# A nanobody against the allosteric domain of LeuA

The starting design was a 122-residue nanobody that could not be placed with confidence anywhere on its target, a bacterial protein containing the allosteric (dimerisation) domain of 2-isopropylmalate synthase, LeuA.

Target sequence: MRAGEDYPAADDLHLVDYKVRVVNTQAETAAKVRVVIDWHDASSGAYFGSVGVSENIIDASWLALVDAVEYKLLKETENK

Starting nanobody: QVQLQESGGGLVQAGDSLRLSCTTSGSTSDIKSMGWFRQAPGEEREFGASINSGGNTDYADSVKGRFTISRDNAKNTVYLQMNSLKAEDTAVYYCAASDFFDSTSEDAYDYWGQGTQVTVSS

Folding the sequences together gives this model.
């Protein structure tokens, strides 16, 4: 999903760093992938992170992006 | 390698205040965020508060307005000032750190302290 066109809040989110690690889960036998992304929000000047965990790196990356967008929208409502 | 040590927990009365401290040691130059998580008996660990090197702070709804996270870079210490404590704040409080910016998810944090008990009696 392209940033900004379908999710206007995402237009201001700029990727600062992107890292992927294989992680163990406690009771599970399948390896999982943890994607962590550092963001800069140009509209507020804030820096924050997001995380996605999945057996699939594409899904984990999507989850991290969704996490970031949801966090930004939440913080905008809190700033009043 | 990063080590975290919580302190400041204890038994207090409802309505009281308490300040937790978390001191970092070791290879701390890459740490970009720290946070506090808490786990009440029989419950899953939940997000409390976080702060990052860029100054962003975040709080769980259940503590917003009552808790304040702050950082003293000279002492490599993060504080959690807990005011207007309630019985439901009773939990083990864990300090966590990451070389990424802060998140409300515990999955973002690689370094954890041993925890400090906070007990609030009515």
């Amino acid at each position: 999903m392209r940033a900004g066109e379908d999710y206007p809040a995402a237009d201001d989110l700029h990727l600062v760093d992107y890292k992927v690690r294989v992680v163990n889960t406690q009771a599970e036998t399948a390896a999982k992938v943890r994607v962590v992304i550092d963001w800069h929000d140009a509209s507020s000047g804030a820096y924050f992170g997001s995380v996605g965990v999945s057996e699939n790196i594409i899904d984990a990356s999507w989850l991290a992006l969704v996490d970031a967008v949801e966090y930004k929208l939440l913080k905008e409502t809190e700033n009043k | 390698q990063v080590q975290l040590q919580e302190s400041g927990g204890g038994l207090v009365q409802a309505g009281d205040s308490l300040r937790l401290s978390c001191t970092t040691s070791g290879s701390t130059s890459d740490i970009k965020s720290m946070g506090w998580f808490r786990q009440a008996p029989g419950e899953e660990r939940e997000f409390g508060a976080s702060i990052n090197s860029g100054g962003n702070t975040d709080y769980a709804d259940s503590v917003k307005g009552r808790f304040t996270i702050s950082r003293d870079n000279a002492k490599n210490t993060v504080y959690l000032q807990m005011n207007s404590l309630k019985a439901e704040d009773t939990a083990v409080y864990y300090c966590a750190a990451s070389d990424f910016f802060d998140s409300t998810s515990e999955d973002a944090y690689d370094y954890w302290g041993q925890g400090t008990q906070v007990t609030v009696s009515s």

All structures and effects on binding were computed, not measured. Residues are numbered sequentially along each chain, without an antibody numbering scheme. Each round mutated the current lead, the best design up to that point, and was compared with it.

## The binder's CDR2 and CDR3 loops

Round 1 made D110W in CDR3 and came out behind in the prediction. A small acidic side chain became a large aromatic one, but neither design had a reliable pose from which to read a cause.

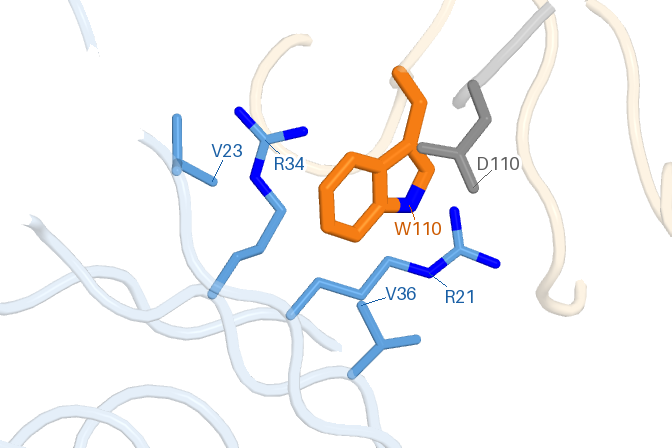
D110W, with the old side chain in gray, the new one in orange, and target residues R21, V23, R34 and V36 in blue. Dashes in these pictures mark polar contacts in a single prediction; the discussion ignores those that don't recur across predictions.

Round 2 combined N52S in CDR2 with F100L and D107Y in CDR3, and was predicted to bind more weakly. Two side chains shrank and an acid became aromatic. The placement stayed uncertain, and no single mutation could be blamed.

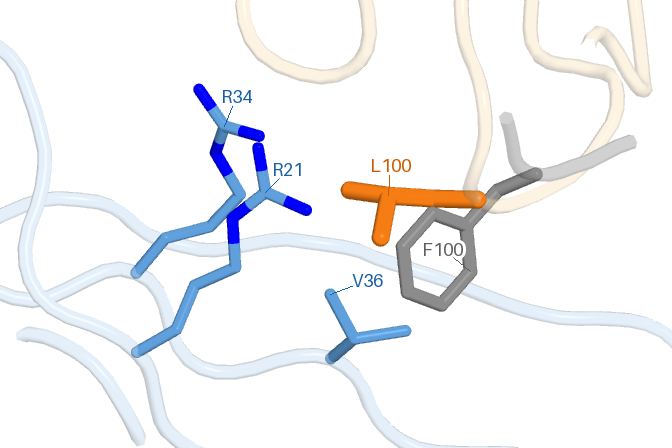
F100L near target R21, R34 and V36.

In round 3, F101R, A108M and D110P together fell behind in the prediction. They made CDR3 less negative and restricted its backbone with a proline, without settling it on the target.

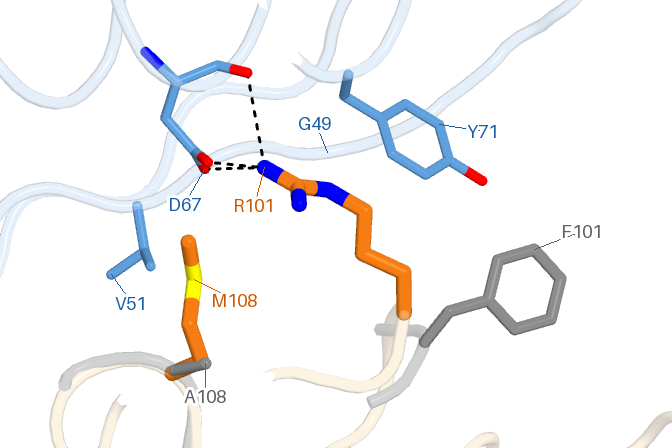
F101R and A108M with target G49, V51, D67 and Y71.

Round 4 tried N56D, S103G and D110A, and predicted binding weakened. CDR2 gained an acid while CDR3 lost one. Every replacement of the binder's D110 had now fared worse, hinting that the aspartate was useful, though only round 1 changed it alone.

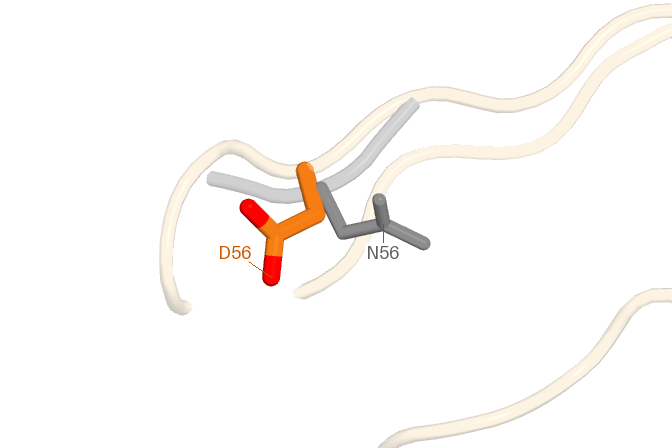
N56D, with no target residue close enough to draw.

S103D, in round 5, came out behind in the prediction. It added negative charge to an already acidic CDR3, but there were no dependable contacts to explain the loss.

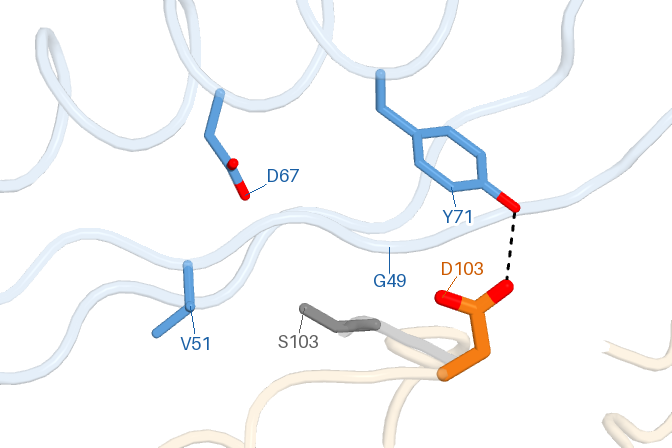
S103D with target G49, V51, D67 and Y71.

## Binder position 100 and the surrounding loops

Round 6 made F100D, which was predicted to bind more weakly. Exchanging the phenyl ring for a short, charged side chain left the pose unresolved.

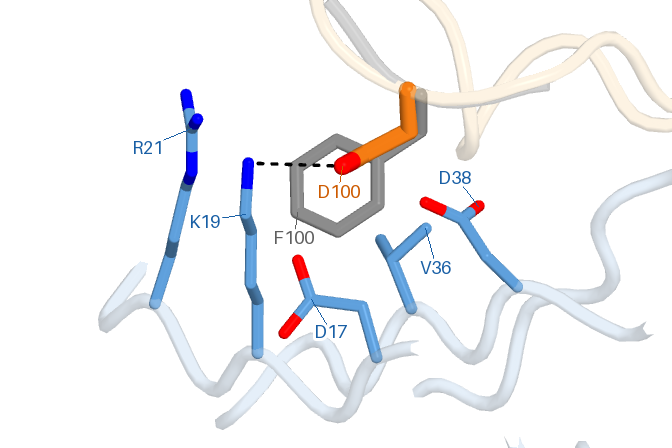
F100D with target D17, K19, R21, V36 and D38.

Round 7 made F100W, and it too trailed the current lead in the prediction. A larger ring did no more to define a binding mode than the acid had.

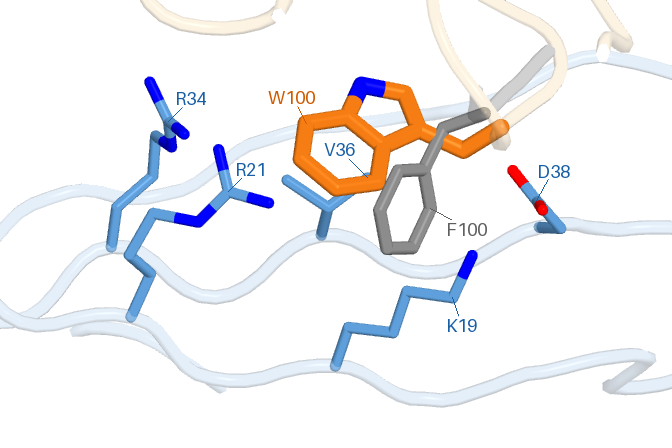
F100W with target K19, R21, R34, V36 and D38.

In round 8, N56G, F100Y and F101W gave weaker predicted binding. Both CDR3 rings grew and CDR2 lost an amide side chain, but the complex remained too uncertain to interpret.

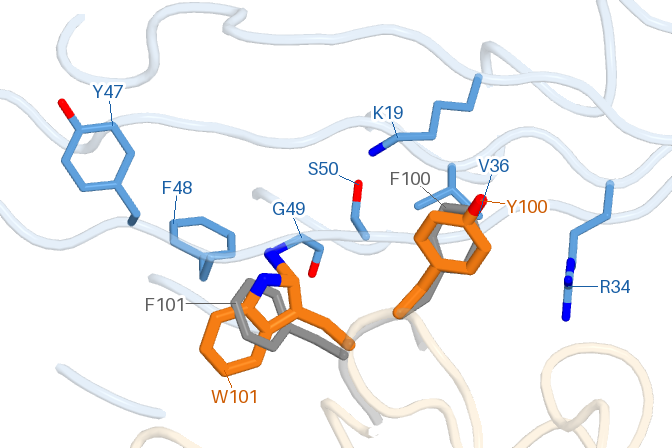
F100Y and F101W with target residues including V36, Y47 and F48.

S53V, in round 9, left the prediction about level and was not kept. This CDR2 position appeared to tolerate a branched hydrophobic side chain in place of serine, although the nanobody still lacked a credible pose.

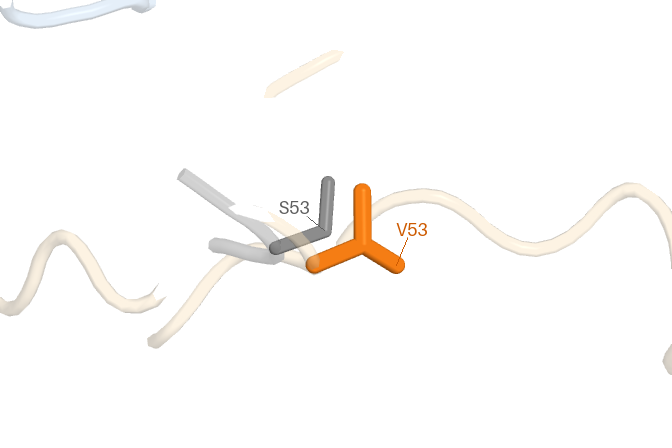
S53V, with no target residue near enough to show.

Round 10 paired D58E with F101G and came out behind in the prediction. It lengthened a CDR2 acid and removed a CDR3 ring, with no trustworthy contacts to show which mattered. The starting design remained the current lead.

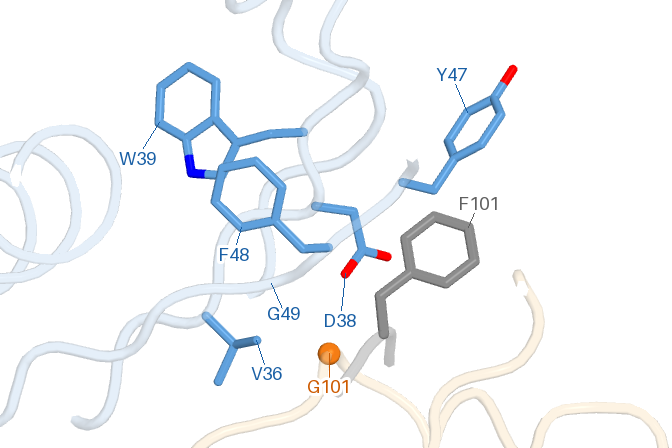
F101G with target residues including D38, Y47 and F48.

Round 11 made F100N, which came out ahead in the prediction and became the current lead. The nanobody now took a defined position against the target's strands, where its N100 rested on target V36 and D38 and formed a hydrogen bond to D38.

Aspartate at the same position offered the clearest comparison. The two side chains are nearly the same size, but asparagine's amide can donate a hydrogen bond to a carboxylate, whereas aspartate would repel it. Phenylalanine has no side-chain donor, and tryptophan was perhaps too bulky to use its own. The site seemed to suit a compact, neutral donor.

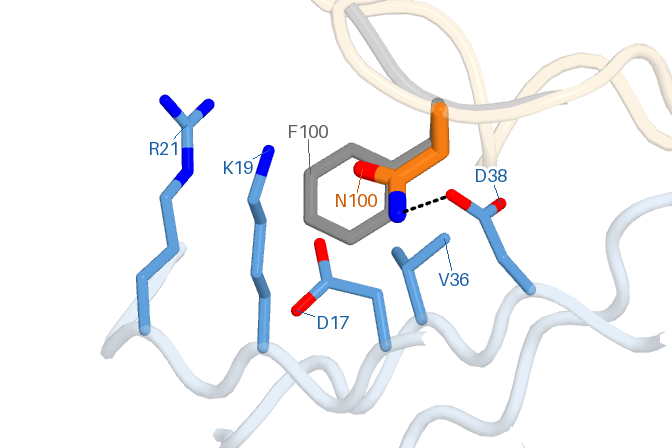
F100N with target D17, K19, R21, V36 and D38.

## Loop residues opposite the target's strands

Y109D, in round 12, was predicted to bind far more weakly. The binder's Y109 had only grazed target R34, yet the variant had no reliable pose. So slight a contact did not explain so large a loss. The tyrosine may have supported the shape of CDR3 itself.

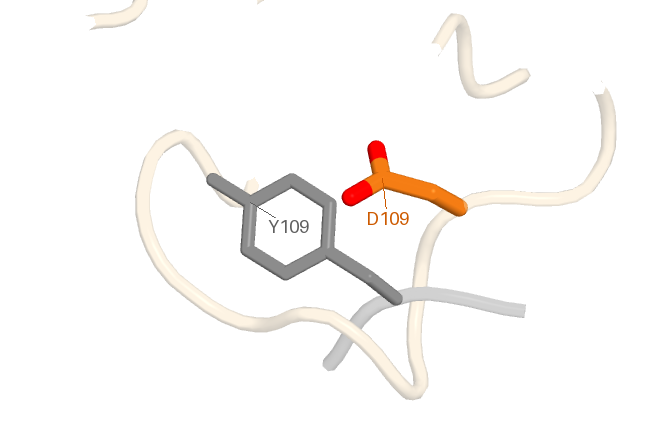
Y109D, with no target residue within drawing distance.

Round 13 combined G54K in CDR2 with A108L in CDR3 and came out far ahead in the prediction. Both were carried forward alongside F100N. The binder's G54 had made no consistent contact, whereas K54 lay against target Y47, an arrangement suited to lysine's long hydrocarbon stem. In CDR3, A108 had touched target V51, and the larger L108 reached target V36 and G49. Glycine leaves a shallow space on a strand's surface, which the leucine plausibly helped to fill.

The binder's unchanged N56 also gained contact with target A46 and a hydrogen bond to the backbone of target Y47. Both loops appeared better seated, but the credit could not be divided between the mutations.

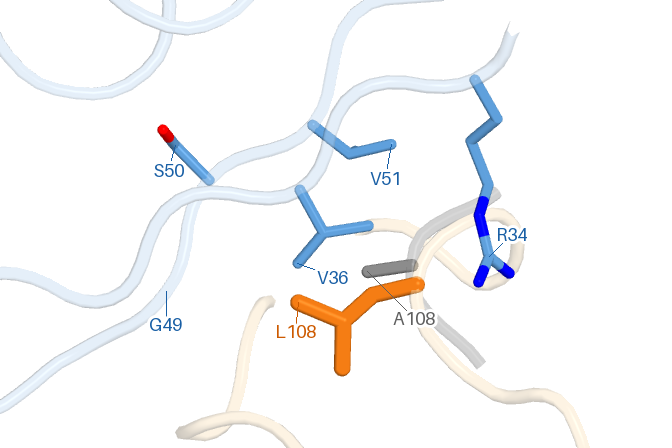
A108L with target R34, V36, G49, S50 and V51.

## CDR3 positions 99 to 102

In round 14, F101I and D102T fell far behind in the prediction. In the current lead, F101 nestled against target D38, Y47 and F48 and hydrogen-bonded to D38 through its backbone, while the backbone of D102 paired with that of target G49. The variant could no longer be placed with confidence. Losing the ring may have cost aromatic packing, and two adjacent side chains that branch near the backbone may have disturbed the loop's geometry.

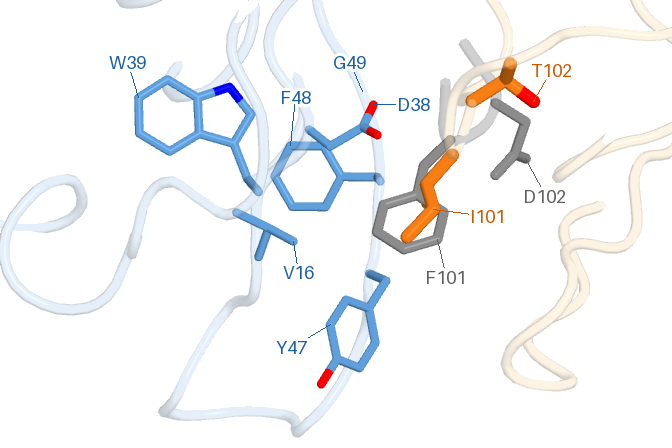
F101I and D102T with target residues including D38, Y47, F48 and G49.

Round 15 made N100L, F101Y and D102K, and predicted binding dropped sharply. The defined pose disappeared again. Leucine could not reproduce the hydrogen bond from N100 to target D38, tyrosine added a hydroxyl to the ring beside target Y47 and F48, and lysine reversed the charge next to target G49. Any of these could have contributed.

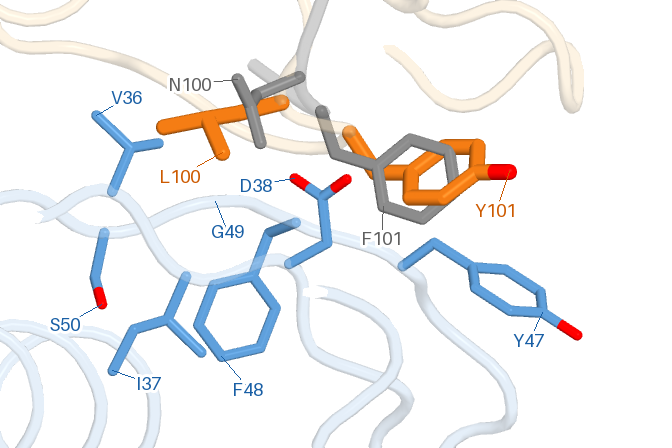
N100L and F101Y with target residues including V36, D38, Y47 and F48.

D99L, N100V and F101Y, in round 16, were predicted to bind far more weakly. The binder's D99 had made a backbone hydrogen bond to target K19, but the variant had no dependable placement. As in round 15, a hydrocarbon replaced the amide at position 100, a plausible common cause. Both rounds also carried F101Y, however, so the two explanations could not be separated.

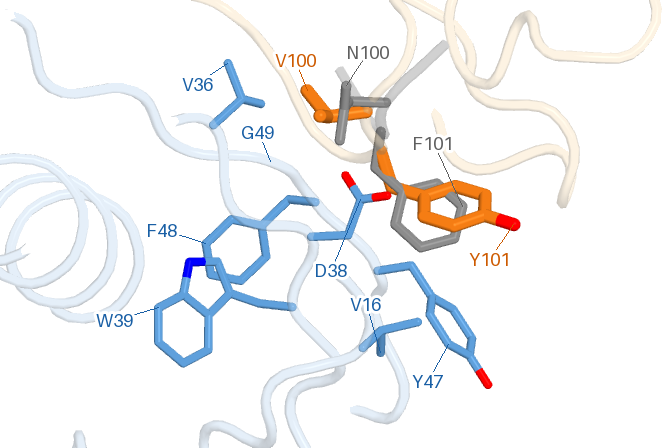
N100V and F101Y with target residues including V36, D38, Y47 and F48.

Round 17 made D102Y alone and came out far behind in the prediction. The tyrosine lay against target G49, S50 and Y71, but the backbone hydrogen bond to G49 was gone. Farther along the binder, D107 lost contact with target V51, L108 left target G49, and D110 lost its salt bridge to target R34. Making room for the ring probably displaced the loop, at a cost greater than the new packing could repay. The design from round 13 remained the current lead.

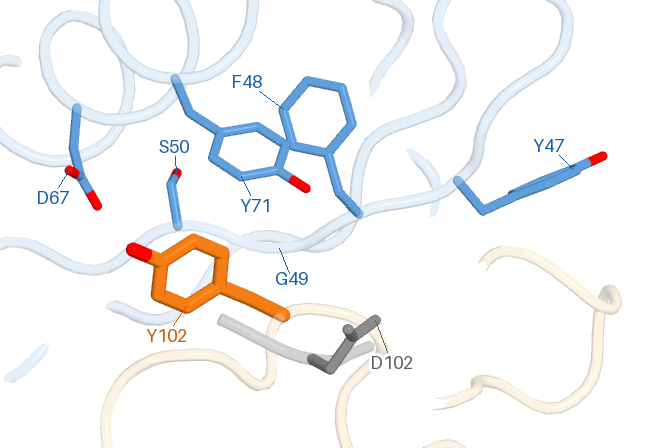
D102Y with target residues including G49, S50 and Y71.

## The middle of CDR3 and the tip of CDR2

Round 18 introduced T104R, S105R and D107I, and the design was predicted to bind more tightly. All three were kept. The binder's T104 had lacked a stable partner, whereas R104 reached the target's helix, lying against L74 and forming a salt bridge with E78, though close to the like charge of K75. S105 had only brushed target V51. R105 packed against target V51 and D67, hydrogen-bonded to the V51 backbone and formed a salt bridge with D67.

I107 retained what D107 had provided: contact with target V51 and a backbone hydrogen bond to target R34. The new contacts therefore pointed to the arginines, whose length and charge suited the helix's acidic residues, but none of the mutations was tested alone.

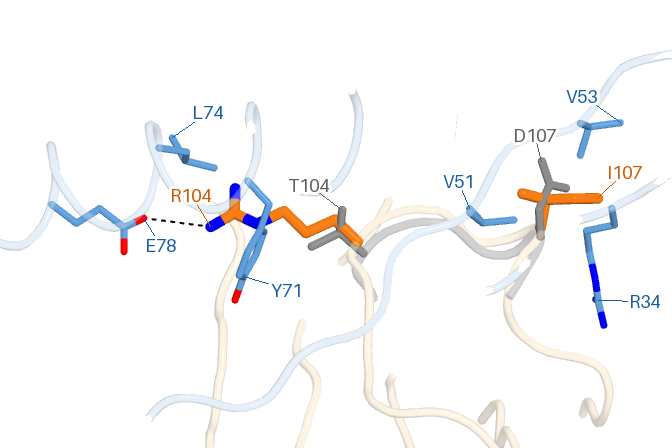
T104R and D107I with target residues including R34, V51, L74 and E78.

K54F, in round 19, made little difference to predicted binding, and the lysine stayed. Phenylalanine leaned on target Y47 as lysine had, suggesting that this position offered packing surface and did not depend on a positive charge.

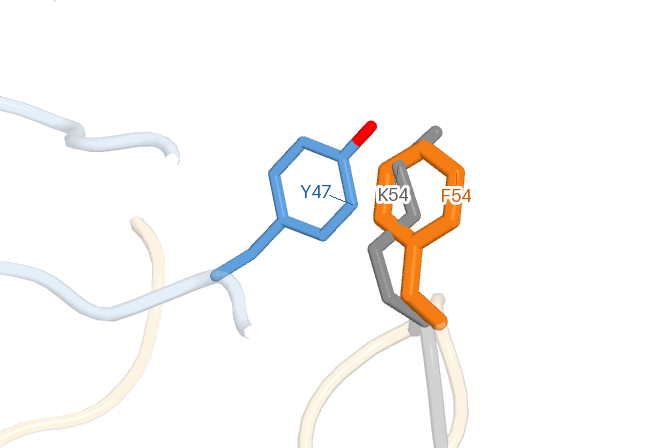
K54F beside target Y47.

## The interface as a whole

The best design was that of round 18, carrying G54K, F100N, T104R, S105R, D107I and A108L. It came out far ahead of the starting nanobody in the prediction, with a confidently modelled interface.

Final nanobody: QVQLQESGGGLVQAGDSLRLSCTTSGSTSDIKSMGWFRQAPGEEREFGASINSKGNTDYADSVKGRFTISRDNAKNTVYLQMNSLKAEDTAVYYCAASDNFDSRREILYDYWGQGTQVTVSS

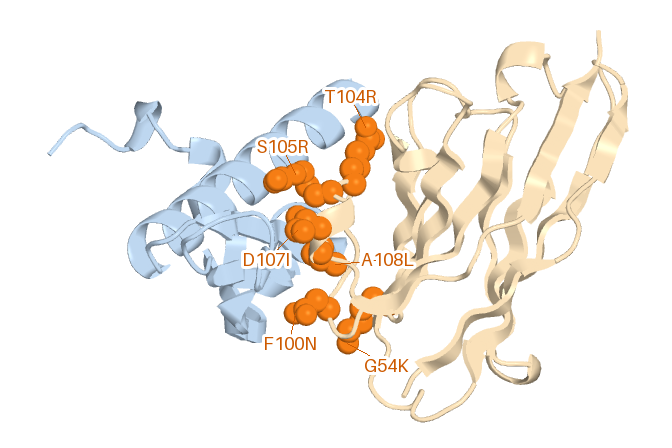
The final complex, with the target in pale blue, the binder in pale orange, and side chains that differ from the start as orange spheres.

The predictions favored a CDR3 fitted closely to the target's strands. The best-supported choice was asparagine at binder position 100, a small, neutral hydrogen-bond donor facing target D38. Beside it, the favored designs kept F101 against target Y47 and F48, and D102 paired through its backbone with target G49.

Around that core, on the evidence of combined mutations, they favored leucine at binder position 108 over target V36 and G49 to V51, and arginines at 104 and 105 reaching target E78 and D67, accompanied by isoleucine at 107. At position 54, either lysine or phenylalanine served to pack against target Y47. Unchanged binder residues completed the charge pairing: K32 with target D38, D58 with target K75, K64 with target E78, and D110 with target R21 and R34.

The predictions disfavored an acid or a bulky ring at binder position 100, tyrosine at 102 and aspartate at 109, as well as every design that replaced F101 or D110. Added bulk was favored where it reached more of the target while leaving the backbone hydrogen bonds of CDR3 in place.